Reading an antibody interface with ribosomal protein eL30

We start with an antibody Fv modelled against large ribosomal subunit protein eL30 from Apocrita, its binding loops resting on a surface of helices and loops.

Target sequence: MVAQKKQKKAQESINTRLALVMKSGKYVLGYKQTLKSLRQGKAKLVIIASNTPPLRKSEIEYYAMLAKTGVHHYTGNNIELGTACGKYFRVCTLSITDPGNSDIIKSMPTGDQA

Starting design: VH: QVQLQESGPGLVKPSETLSLTCTVSGFSELGSQFHWVRQAPGKGLEWLGVINFFEDPAYNTPFTSRLTISVDTSKNQFSLKLSSVTAADTAVYYCARISYTGTSHWGQGTLVTVSS VL: EIVLTQSPDFQSVTPKEKVTITCRASQSVDTSLHWYQQKPDQSPKLLIKHASILLSGIPSRFSGSGSGTDFTLTINSLEAEDAATYYCQQYNELPWTFGQGTKLEIK

Predicted starting complex, target first:
């Protein structure tokens, strides 16, 4: 009960912060655009859906490490992440380049700052 | 608790525009999706389209030329307009909300009859 | 678009018996499939989300299974109140599509 409620509350919190990024910030969606944003040094935070293929997940983690960009492993699948991003399609990965009015980067447990 | 309520005229003449409103109580989530679904008498469920606060609505292919879905955030209302209606558009119309986790909540539905 | 085909269309069942309803998708929807119950003059009620997750407040006699293209809704011990029409619905991609429905009656 408590552990299940805590996990649901944490996911709802990031979903609200993501919605604010989508409204007021800047971002790119998808694997290729996320890698591009990391190589260009524009990425402030990367979010990866739970069902992202392991090879792609590992590659993104590697480039994020080189760019010193935080990675958040979203507990939901790519349909849930797409819905949280205000999209009608699946999103497996995304890169936040400007959090806008959202505190999503400061709230992440990785400690990376924008 | 989230609740949805459809409202609008129950009778519409052929060739006119069917107009419905869905009022959402307890609504505050920016990422929620709102869907319109209809069910002709004695028939199954047919998806019409979806809207959220970020993108233009998406419509089912047969309806793209006749259907308009819009949102009024100040009133917590979502609207459906279906133009050039015929008897085939007679149905119970539902609005439904999808949460971030895929759980859906449905309104009670409203019957719209298209008749001269 | 993804076509969902339910089987059977109609079933008359004795109370306490096990009922199985199947839903087959024309292409994979992974586990992105819902099951709904609809009683006469009521809106659809979500029973099972994500193919197998039972919603709070739904009796434990209901269960769902499957992934990909083949899905099953099971009622382990039918009660009189379970007489309704059951729909599967995929949400893997837009447009949403529904199965044609399975009507259950009590003998």
């Amino acid at each position: 009960m408590v552990a299940q409620k805590k996990q649901k509350k944490a996911q709802e919190s990031i979903n609200t912060r993501l919605a604010l990024v989508m409204k007021s910030g800047k971002y790119v969606l998808g694997y290729k655009q996320t890698l591009k944003s990391l190589r260009q040094g524009k990425a402030k935070l990367v979010i990866i859906a739970s069902n992202t293929p392991p090879l792609r997940k590992s590659e993104i983690e590697y480039y994020a490490m080189l760019a010193k960009t935080g990675v958040h492993h979203y507990t939901g699948n790519n349909i849930e992440l797409g819905t949280a991003c205000g999209k009608y399609f699946r999103v497996c990965t995304l890169s936040i380049t400007d959090p806008g009015n959202s505190d999503i980067i400061k709230s992440m447990p990785t400690g990376d700052q924008a | 608790q989230v609740q949805l309520q459809e409202s609008g005229p129950g009778l519409v003449k052929p060739s006119e525009t069917l107009s419905l409103t869905c009022t959402v109580s307890g609504f505050s989530e920016l990422g929620s999706q709102f869907h319109w679904v209809r069910q002709a008498p004695g028939k199954g469920l047919e998806w019409l389209g979806v809207i959220n606060f970020f993108e233009d609505p998406a419509y089912n292919t047969p309806f793209t030329s006749r259907l308009t879905i819009s949102v009024d955030t100040s009133k917590n209302q979502f609207s459906l307009k279906l133009s050039s209606v015929t008897a085939a558009d007679t149905a119970v119309y539902y609005c439904a909300r999808i949460s971030y986790t895929g759980t859906s909540h449905w309104g009670q539905g409203t019957l719209v009859t298209v008749s001269s | 678009e993804i076509v969902l085909t339910q089987s059977p269309d109609f079933q008359s069942v004795t109370p306490k018996e096990k009922v199985t309803i199947t839903c087959r998708a024309s292409q994979s929807v992974d586990t992105s499939l819902h099951w709904y119950q609809q009683k006469p003059d009521q809106s659809p009620k979500l029973l099972i989300k994500h193919a197998s997750i039972l919603l709070s407040g739904i009796p434990s006699r209901f269960s769902g299974s499957g992934s990909g293209t083949d899905f099953t809704l099971t009622i382990n011990s039918l009660e009189a109140e379970d007489a309704a029409t059951y729909y599967c619905q995929q949400y893997n991609e837009l447009p949403w599509t529904f199965g044609q429905g399975t009507k259950l009656e009590i003998k």

Every structure and outcome here is computed, so experiments might tell a different story. H: and L: mark the antibody's heavy and light chains, unprefixed residues are the target's, and numbering is sequential along each chain.

The target's loop residue Tyr88 sits among H:Val50, H:Asn52, H:Ala58 and L:Leu94, while neighbouring Lys87 forms a salt bridge with H:Glu55. Along the helices, H:Phe54 covers Ala19 and Met22, H:Tyr100 meets Asn15 and Ala84, and L:Tyr91 rests on Ile79.

Would H:Leu30→Tyr/H:Ile51→Leu bind any differently from the start? Yes, far more weakly, by prediction. H:Leu30 originally touches Ala19, and H:Ile51 grazes Tyr88. Tyrosine may be too bulky beside the helix, but the mutant has no reliable modelled position, and neither change can be singled out.

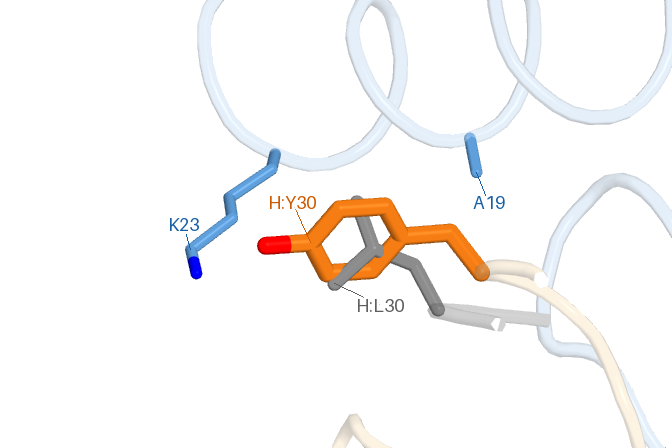
H:Leu30→Tyr near Ala19 and Lys23, with the old side chain gray, the new one orange and target residues blue. Throughout, dashed lines are the polar contacts of just the one model drawn; a bond that most other predictions lack is treated as absent in the text.

Gain, loss or no change from H:Phe54→Gly/L:Ser32→Asn/L:Tyr91→Ser? A large predicted loss. The mutant cannot be placed with confidence. It lacks the rings that cover Ala19, Met22, Gly86 and Ile79, so lost nonpolar contact is a plausible cause.

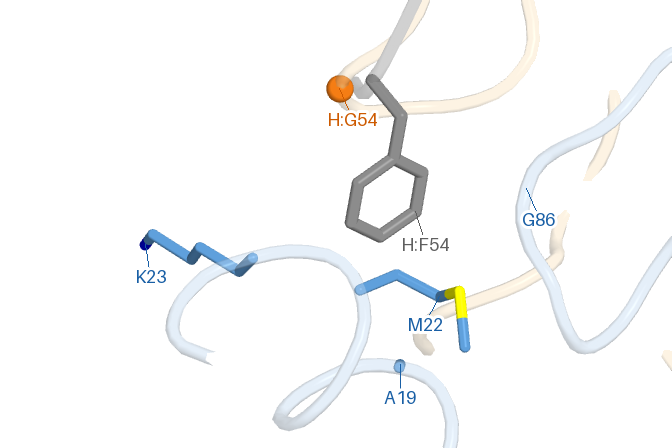
H:Phe54→Gly overlaid on the earlier pose, with Ala19, Met22, Lys23 and Gly86.

Is binding preserved, improved or reduced following H:Val50→Tyr? Greatly reduced, the model says, and no dependable complex emerges. The compact valine lies against Tyr88, where a large ring probably has no room.

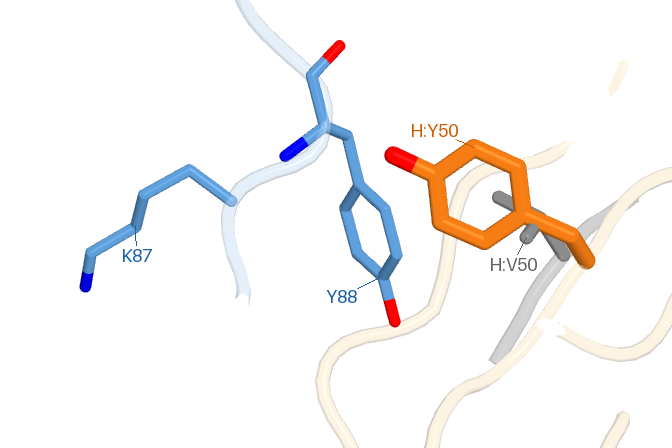
H:Val50→Tyr overlaid on the earlier pose, with Lys87 and Tyr88.

Is H:Phe54→His/L:Leu94→Lys affinity-enhancing, affinity-reducing or affinity-neutral? It is predicted to be strongly affinity-reducing. The binding geometry becomes uncertain, but a polar ring by Met22 and a charge by Tyr88 could each spoil a hydrophobic contact.

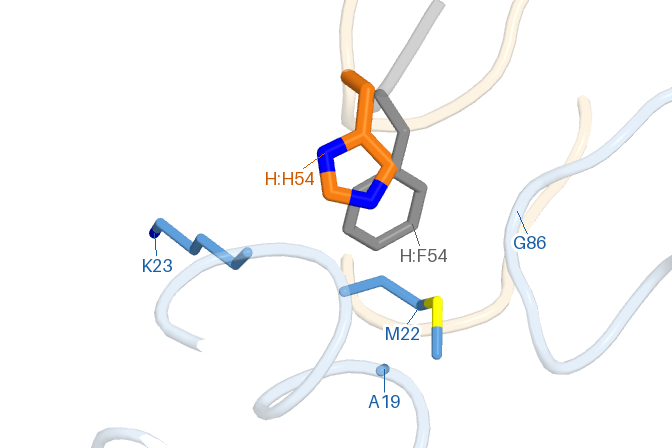
H:Phe54→His overlaid on the earlier pose, with Ala19, Met22, Lys23 and Gly86.

Could H:Ala58→Val weaken the interaction? Unlikely; predicted binding stays similar. Valine touches Tyr88 as alanine does, suggesting that a little extra bulk fits without helping. The start remains the best design so far.

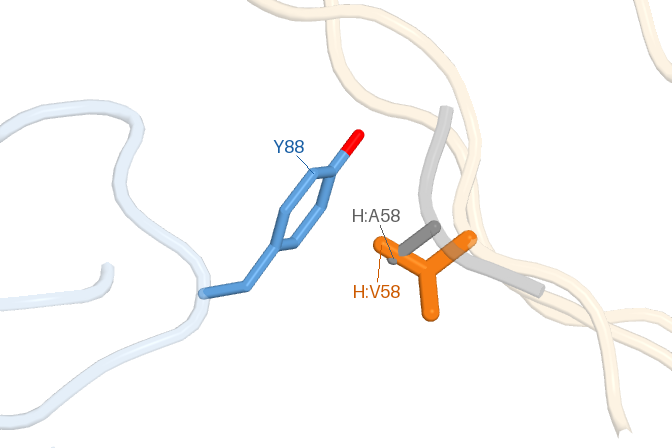
H:Ala58→Val beside Tyr88.

Would H:Gln33→His/H:Phe54→Leu/H:Asp56→Lys hurt the antibody's grip? No, the predicted grip improves, and this becomes the best design so far. H:His33 hydrogen-bonds to the backbone of Thr83 where glutamine reached that of Lys87, and adds contact with Gly86 and Tyr88. H:Leu54 keeps Ala19 but trades Met22 and Gly86 for Lys23, while H:Lys56 retains a backbone hydrogen bond to Tyr88. A closer fit to the loop may help, though no change earns the credit alone.

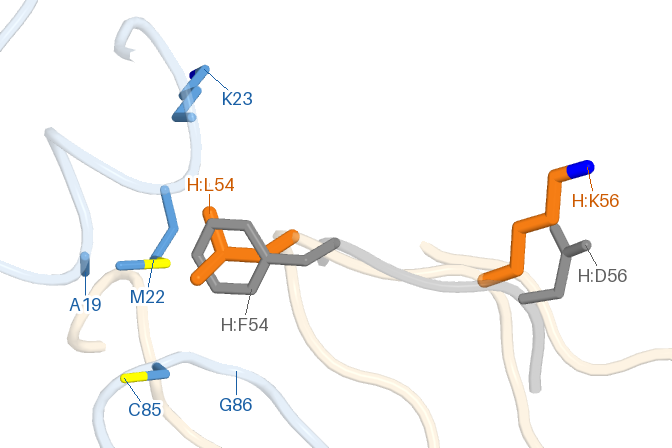
H:Phe54→Leu/H:Asp56→Lys with Ala19, Met22, Lys23, Cys85 and Gly86.

Would adding H:Val50→Phe/L:Asn92→Asp make this design bind any differently? Yes, far more weakly in the model, with no trustworthy pose. Aspartate might in principle suit Arg90, the asparagine's hydrogen-bond partner, so suspicion falls on another ring crowding Tyr88.

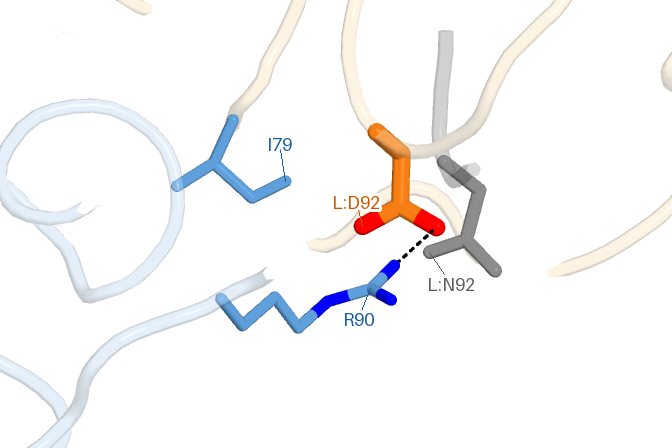
L:Asn92→Asp with Ile79 and Arg90.

Gain, loss or no change from H:His33→Arg/H:Thr101→Ser? Essentially no predicted change, so neither is kept. Arginine holds Thr83 and Tyr88 and bonds to the Lys87 backbone, serine reaches Lys8, and H:Phe53 picks up Cys85. New contacts evidently need not add strength.

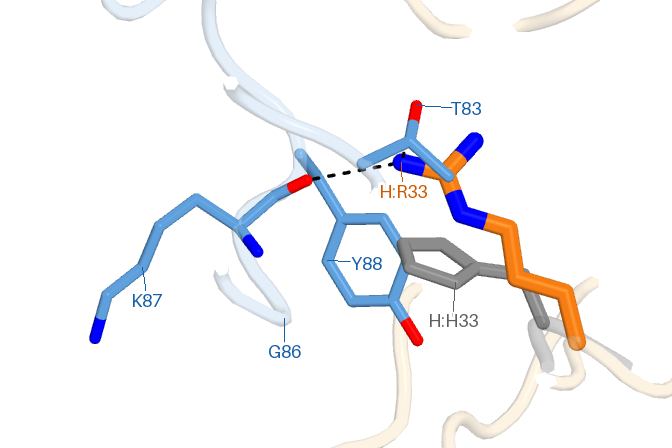
H:His33→Arg with Thr83, Gly86, Lys87 and Tyr88.

Is binding preserved, improved or reduced following H:Ile51→Pro/H:Thr101→Gly/L:Ser32→Arg? Sharply reduced, by prediction. The original residues hardly engage the target and the mutant's placement is uncertain, so contacts offer no explanation. Proline and glycine might disturb loop shape, or arginine might crowd Ile79.

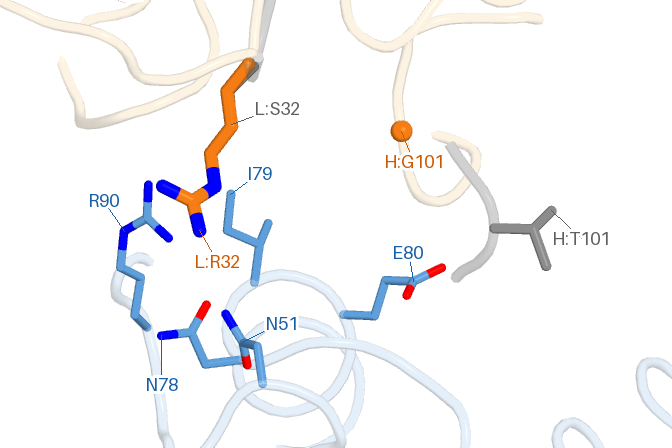
L:Ser32→Arg/H:Thr101→Gly overlaid on the earlier pose, with Asn51, Asn78, Ile79, Glu80 and Arg90.

Does H:Glu55→Asp enhance affinity, reduce it or leave it alone? It reduces computed affinity. The salt bridge to Lys87 survives, but the shorter side chain no longer lies against Lys87 and Tyr88. Glutamate's reach seems to offer something beyond its charge.

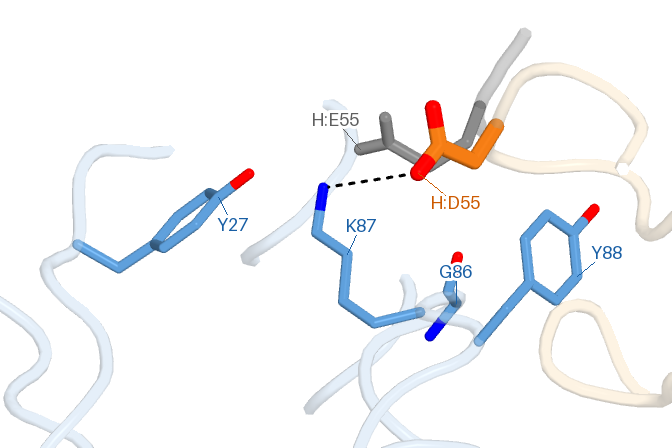
H:Glu55→Asp with Tyr27, Gly86, Lys87 and Tyr88.

Could H:Gly102→Met weaken the interaction? Unlikely; it is expected to strengthen it greatly. Glycine makes no lasting target contact, whereas methionine settles against Ile79, probably burying more of that hydrophobic helix residue. This mutant becomes the best design so far.

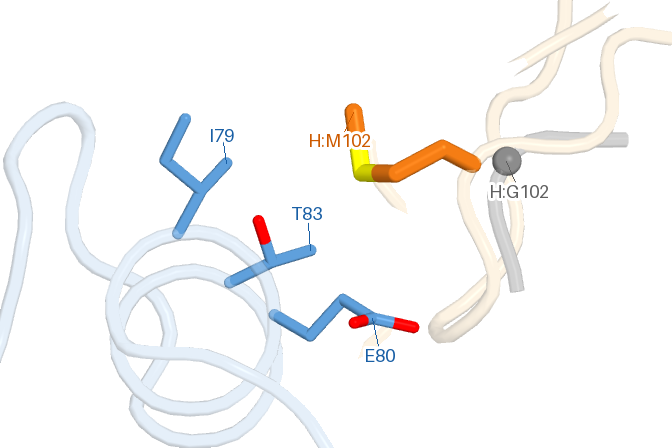
H:Gly102→Met with Ile79, Glu80 and Thr83.

Would H:Val50→Tyr/L:His50→Ser hurt that design's grip? Yes, severely in the prediction, which yields no convincing complex. L:His50 only brushes Asn77 beforehand, and tyrosine beside Tyr88 has already fared badly alone, making it the likelier cause.

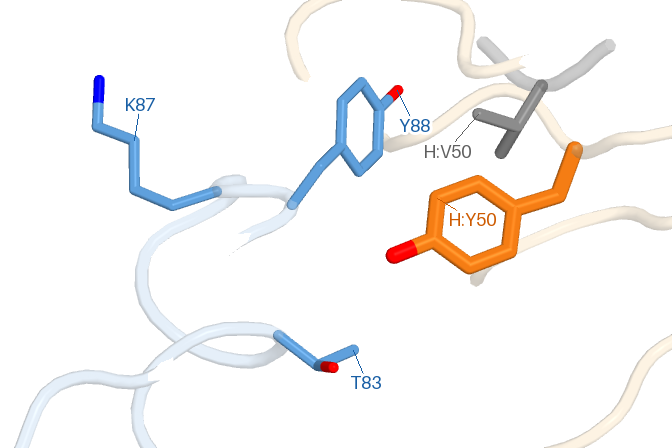
H:Val50→Tyr with Thr83, Lys87 and Tyr88.

Would H:Pro57→Ile/H:Ser99→Ala bind any differently from the best design so far? No, predicted binding is essentially the same, and the pair is set aside. The two positions still only skim Tyr88 and Thr83, respectively. Elsewhere H:Phe53 gains contacts while H:Leu54 and H:Glu55 lose some, perhaps balancing out.

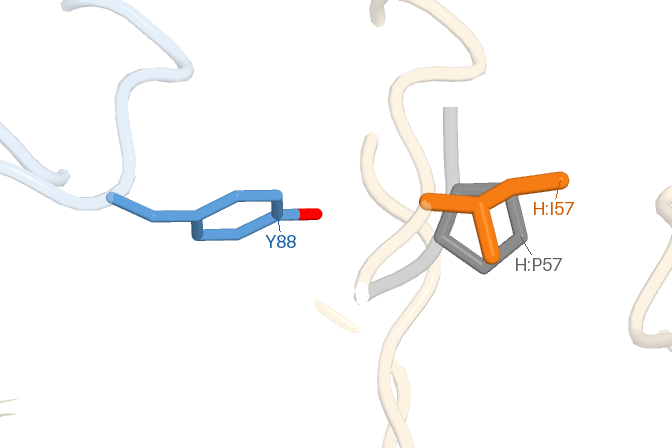
H:Pro57→Ile beside Tyr88.

Gain, loss or no change from L:Ser32→Asn/L:Tyr91→Asn? A predicted loss. L:Asn32 bonds to Asn77 and touches Ile79, but L:Asn91 scarcely reaches Ile79, and H:Met102 loses hold of it. Small polar groups seem a poor replacement for that hydrophobic cover.

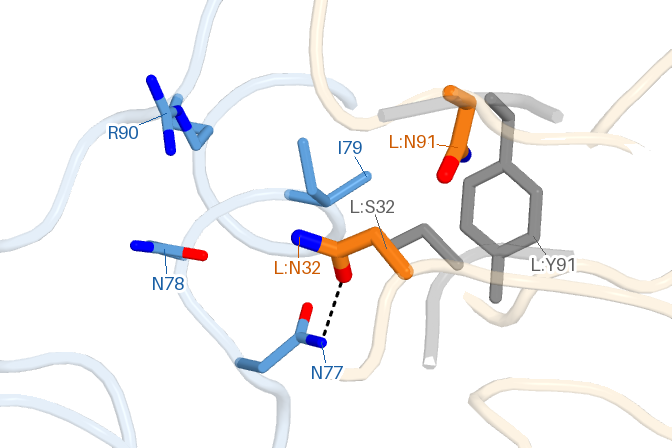
L:Ser32→Asn/L:Tyr91→Asn with Asn77, Asn78, Ile79 and Arg90.

Is binding preserved, improved or reduced following L:Tyr91→Lys? Reduced, in the model. Lysine finds no stable partner, and the salt bridge from H:Glu55 to Lys87 also disappears. This isolated change supports the idea that Ile79 benefits from the tyrosine ring.

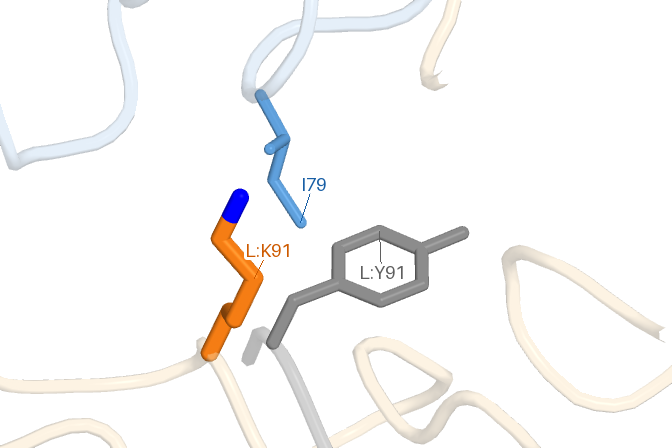
L:Tyr91→Lys beside Ile79.

Is H:His33→Gln/H:Ile98→Leu affinity-enhancing, affinity-reducing or affinity-neutral? Affinity-enhancing by prediction, making it the best design so far. The restored glutamine touches Thr83 and Tyr88 without histidine's hydrogen bond, and H:Phe53 gains Ala19, Cys85 and Gly86, although the Lys87 salt bridge goes. Neither H:Ile98 nor H:Leu98 steadily touches the target, so any effect there is probably indirect. We cannot separate the two changes.

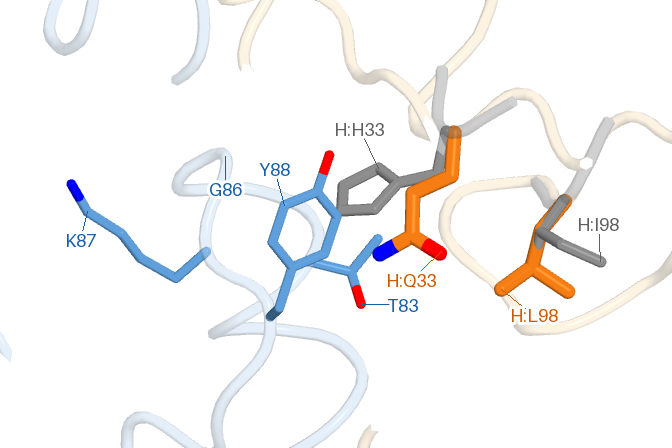
H:His33→Gln/H:Ile98→Leu with Thr83, Gly86, Lys87 and Tyr88.

Could H:Tyr100→Ser/H:Met102→Asn/L:His50→Glu weaken the interaction? Yes, weaker binding is expected. Serine bonds to Asn15 but gives up the ring's contact with Thr83 and Ala84, asparagine only grazes Ile79, and glutamate brings a like charge close to Glu80, where histidine had rested. Any of these could contribute.

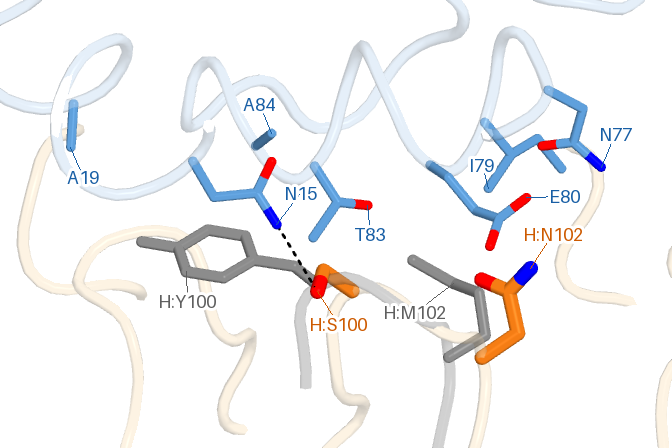
H:Tyr100→Ser/H:Met102→Asn with target residues including Asn15, Ile79, Glu80, Thr83 and Ala84.

Would H:Thr101→Arg hurt the grip? Yes, predicted binding weakens. Despite its opposite charge, arginine stays as marginal to Glu80 as threonine. The Lys87 salt bridge returns, but H:Asn52 loses a hydrogen bond to Tyr88, H:Gln33 leaves Thr83 and H:Phe53 leaves Ala19, suggesting an unfavourable shift across the interface.

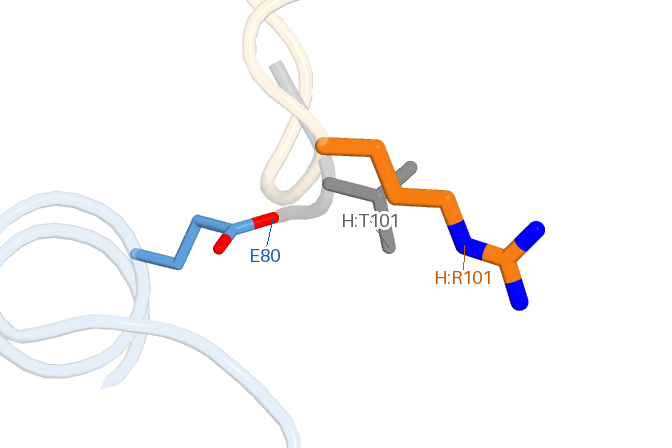
H:Thr101→Arg beside Glu80.

The best design overall therefore carries H:Phe54→Leu/H:Asp56→Lys/H:Ile98→Leu/H:Gly102→Met. Its interface is confidently modelled, and its predicted binding is far stronger than the start's.

Final design: VH: QVQLQESGPGLVKPSETLSLTCTVSGFSELGSQFHWVRQAPGKGLEWLGVINFLEKPAYNTPFTSRLTISVDTSKNQFSLKLSSVTAADTAVYYCARLSYTMTSHWGQGTLVTVSS VL: EIVLTQSPDFQSVTPKEKVTITCRASQSVDTSLHWYQQKPDQSPKLLIKHASILLSGIPSRFSGSGSGTDFTLTINSLEAEDAATYYCQQYNELPWTFGQGTKLEIK

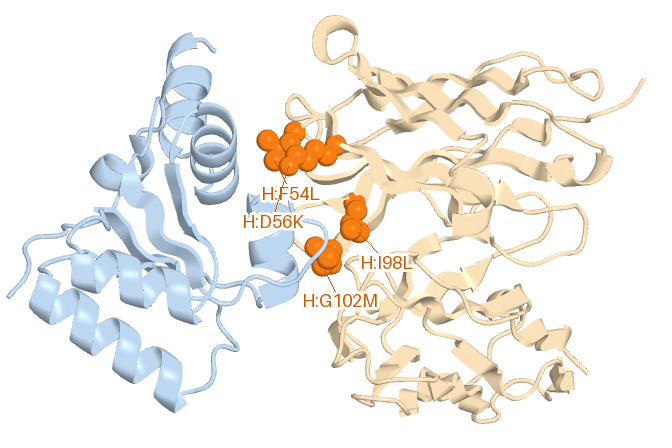
The final complex, with the target pale blue, the antibody pale orange and side chains that differ from the start as orange spheres.

So what does this target want? The predictions favor hydrophobic cover over Ile79, from the ring of L:Tyr91 and the long side chain of H:Met102, the clearest single gain. Around Tyr88 they favor compact H:Val50, hydrogen-bonding H:Asn52, nonpolar L:Leu94 and a small residue such as H:Ala58. The best model also lays H:Phe53 and H:Leu54 over the Met22 and Gly86 patch, keeps aromatic H:Tyr100 against Asn15, Thr83 and Ala84, and meets Arg90 with acidic L:Asp30 and polar L:Ser32 and L:Asn92.

The predictions disfavor an aromatic ring in place of H:Val50, lysine for L:Tyr91, arginine for H:Thr101 and shortening H:Glu55. Less certainly, because the evidence comes from combined changes, they argue against small or polar replacements on the hydrophobic patches and an acid facing Glu80.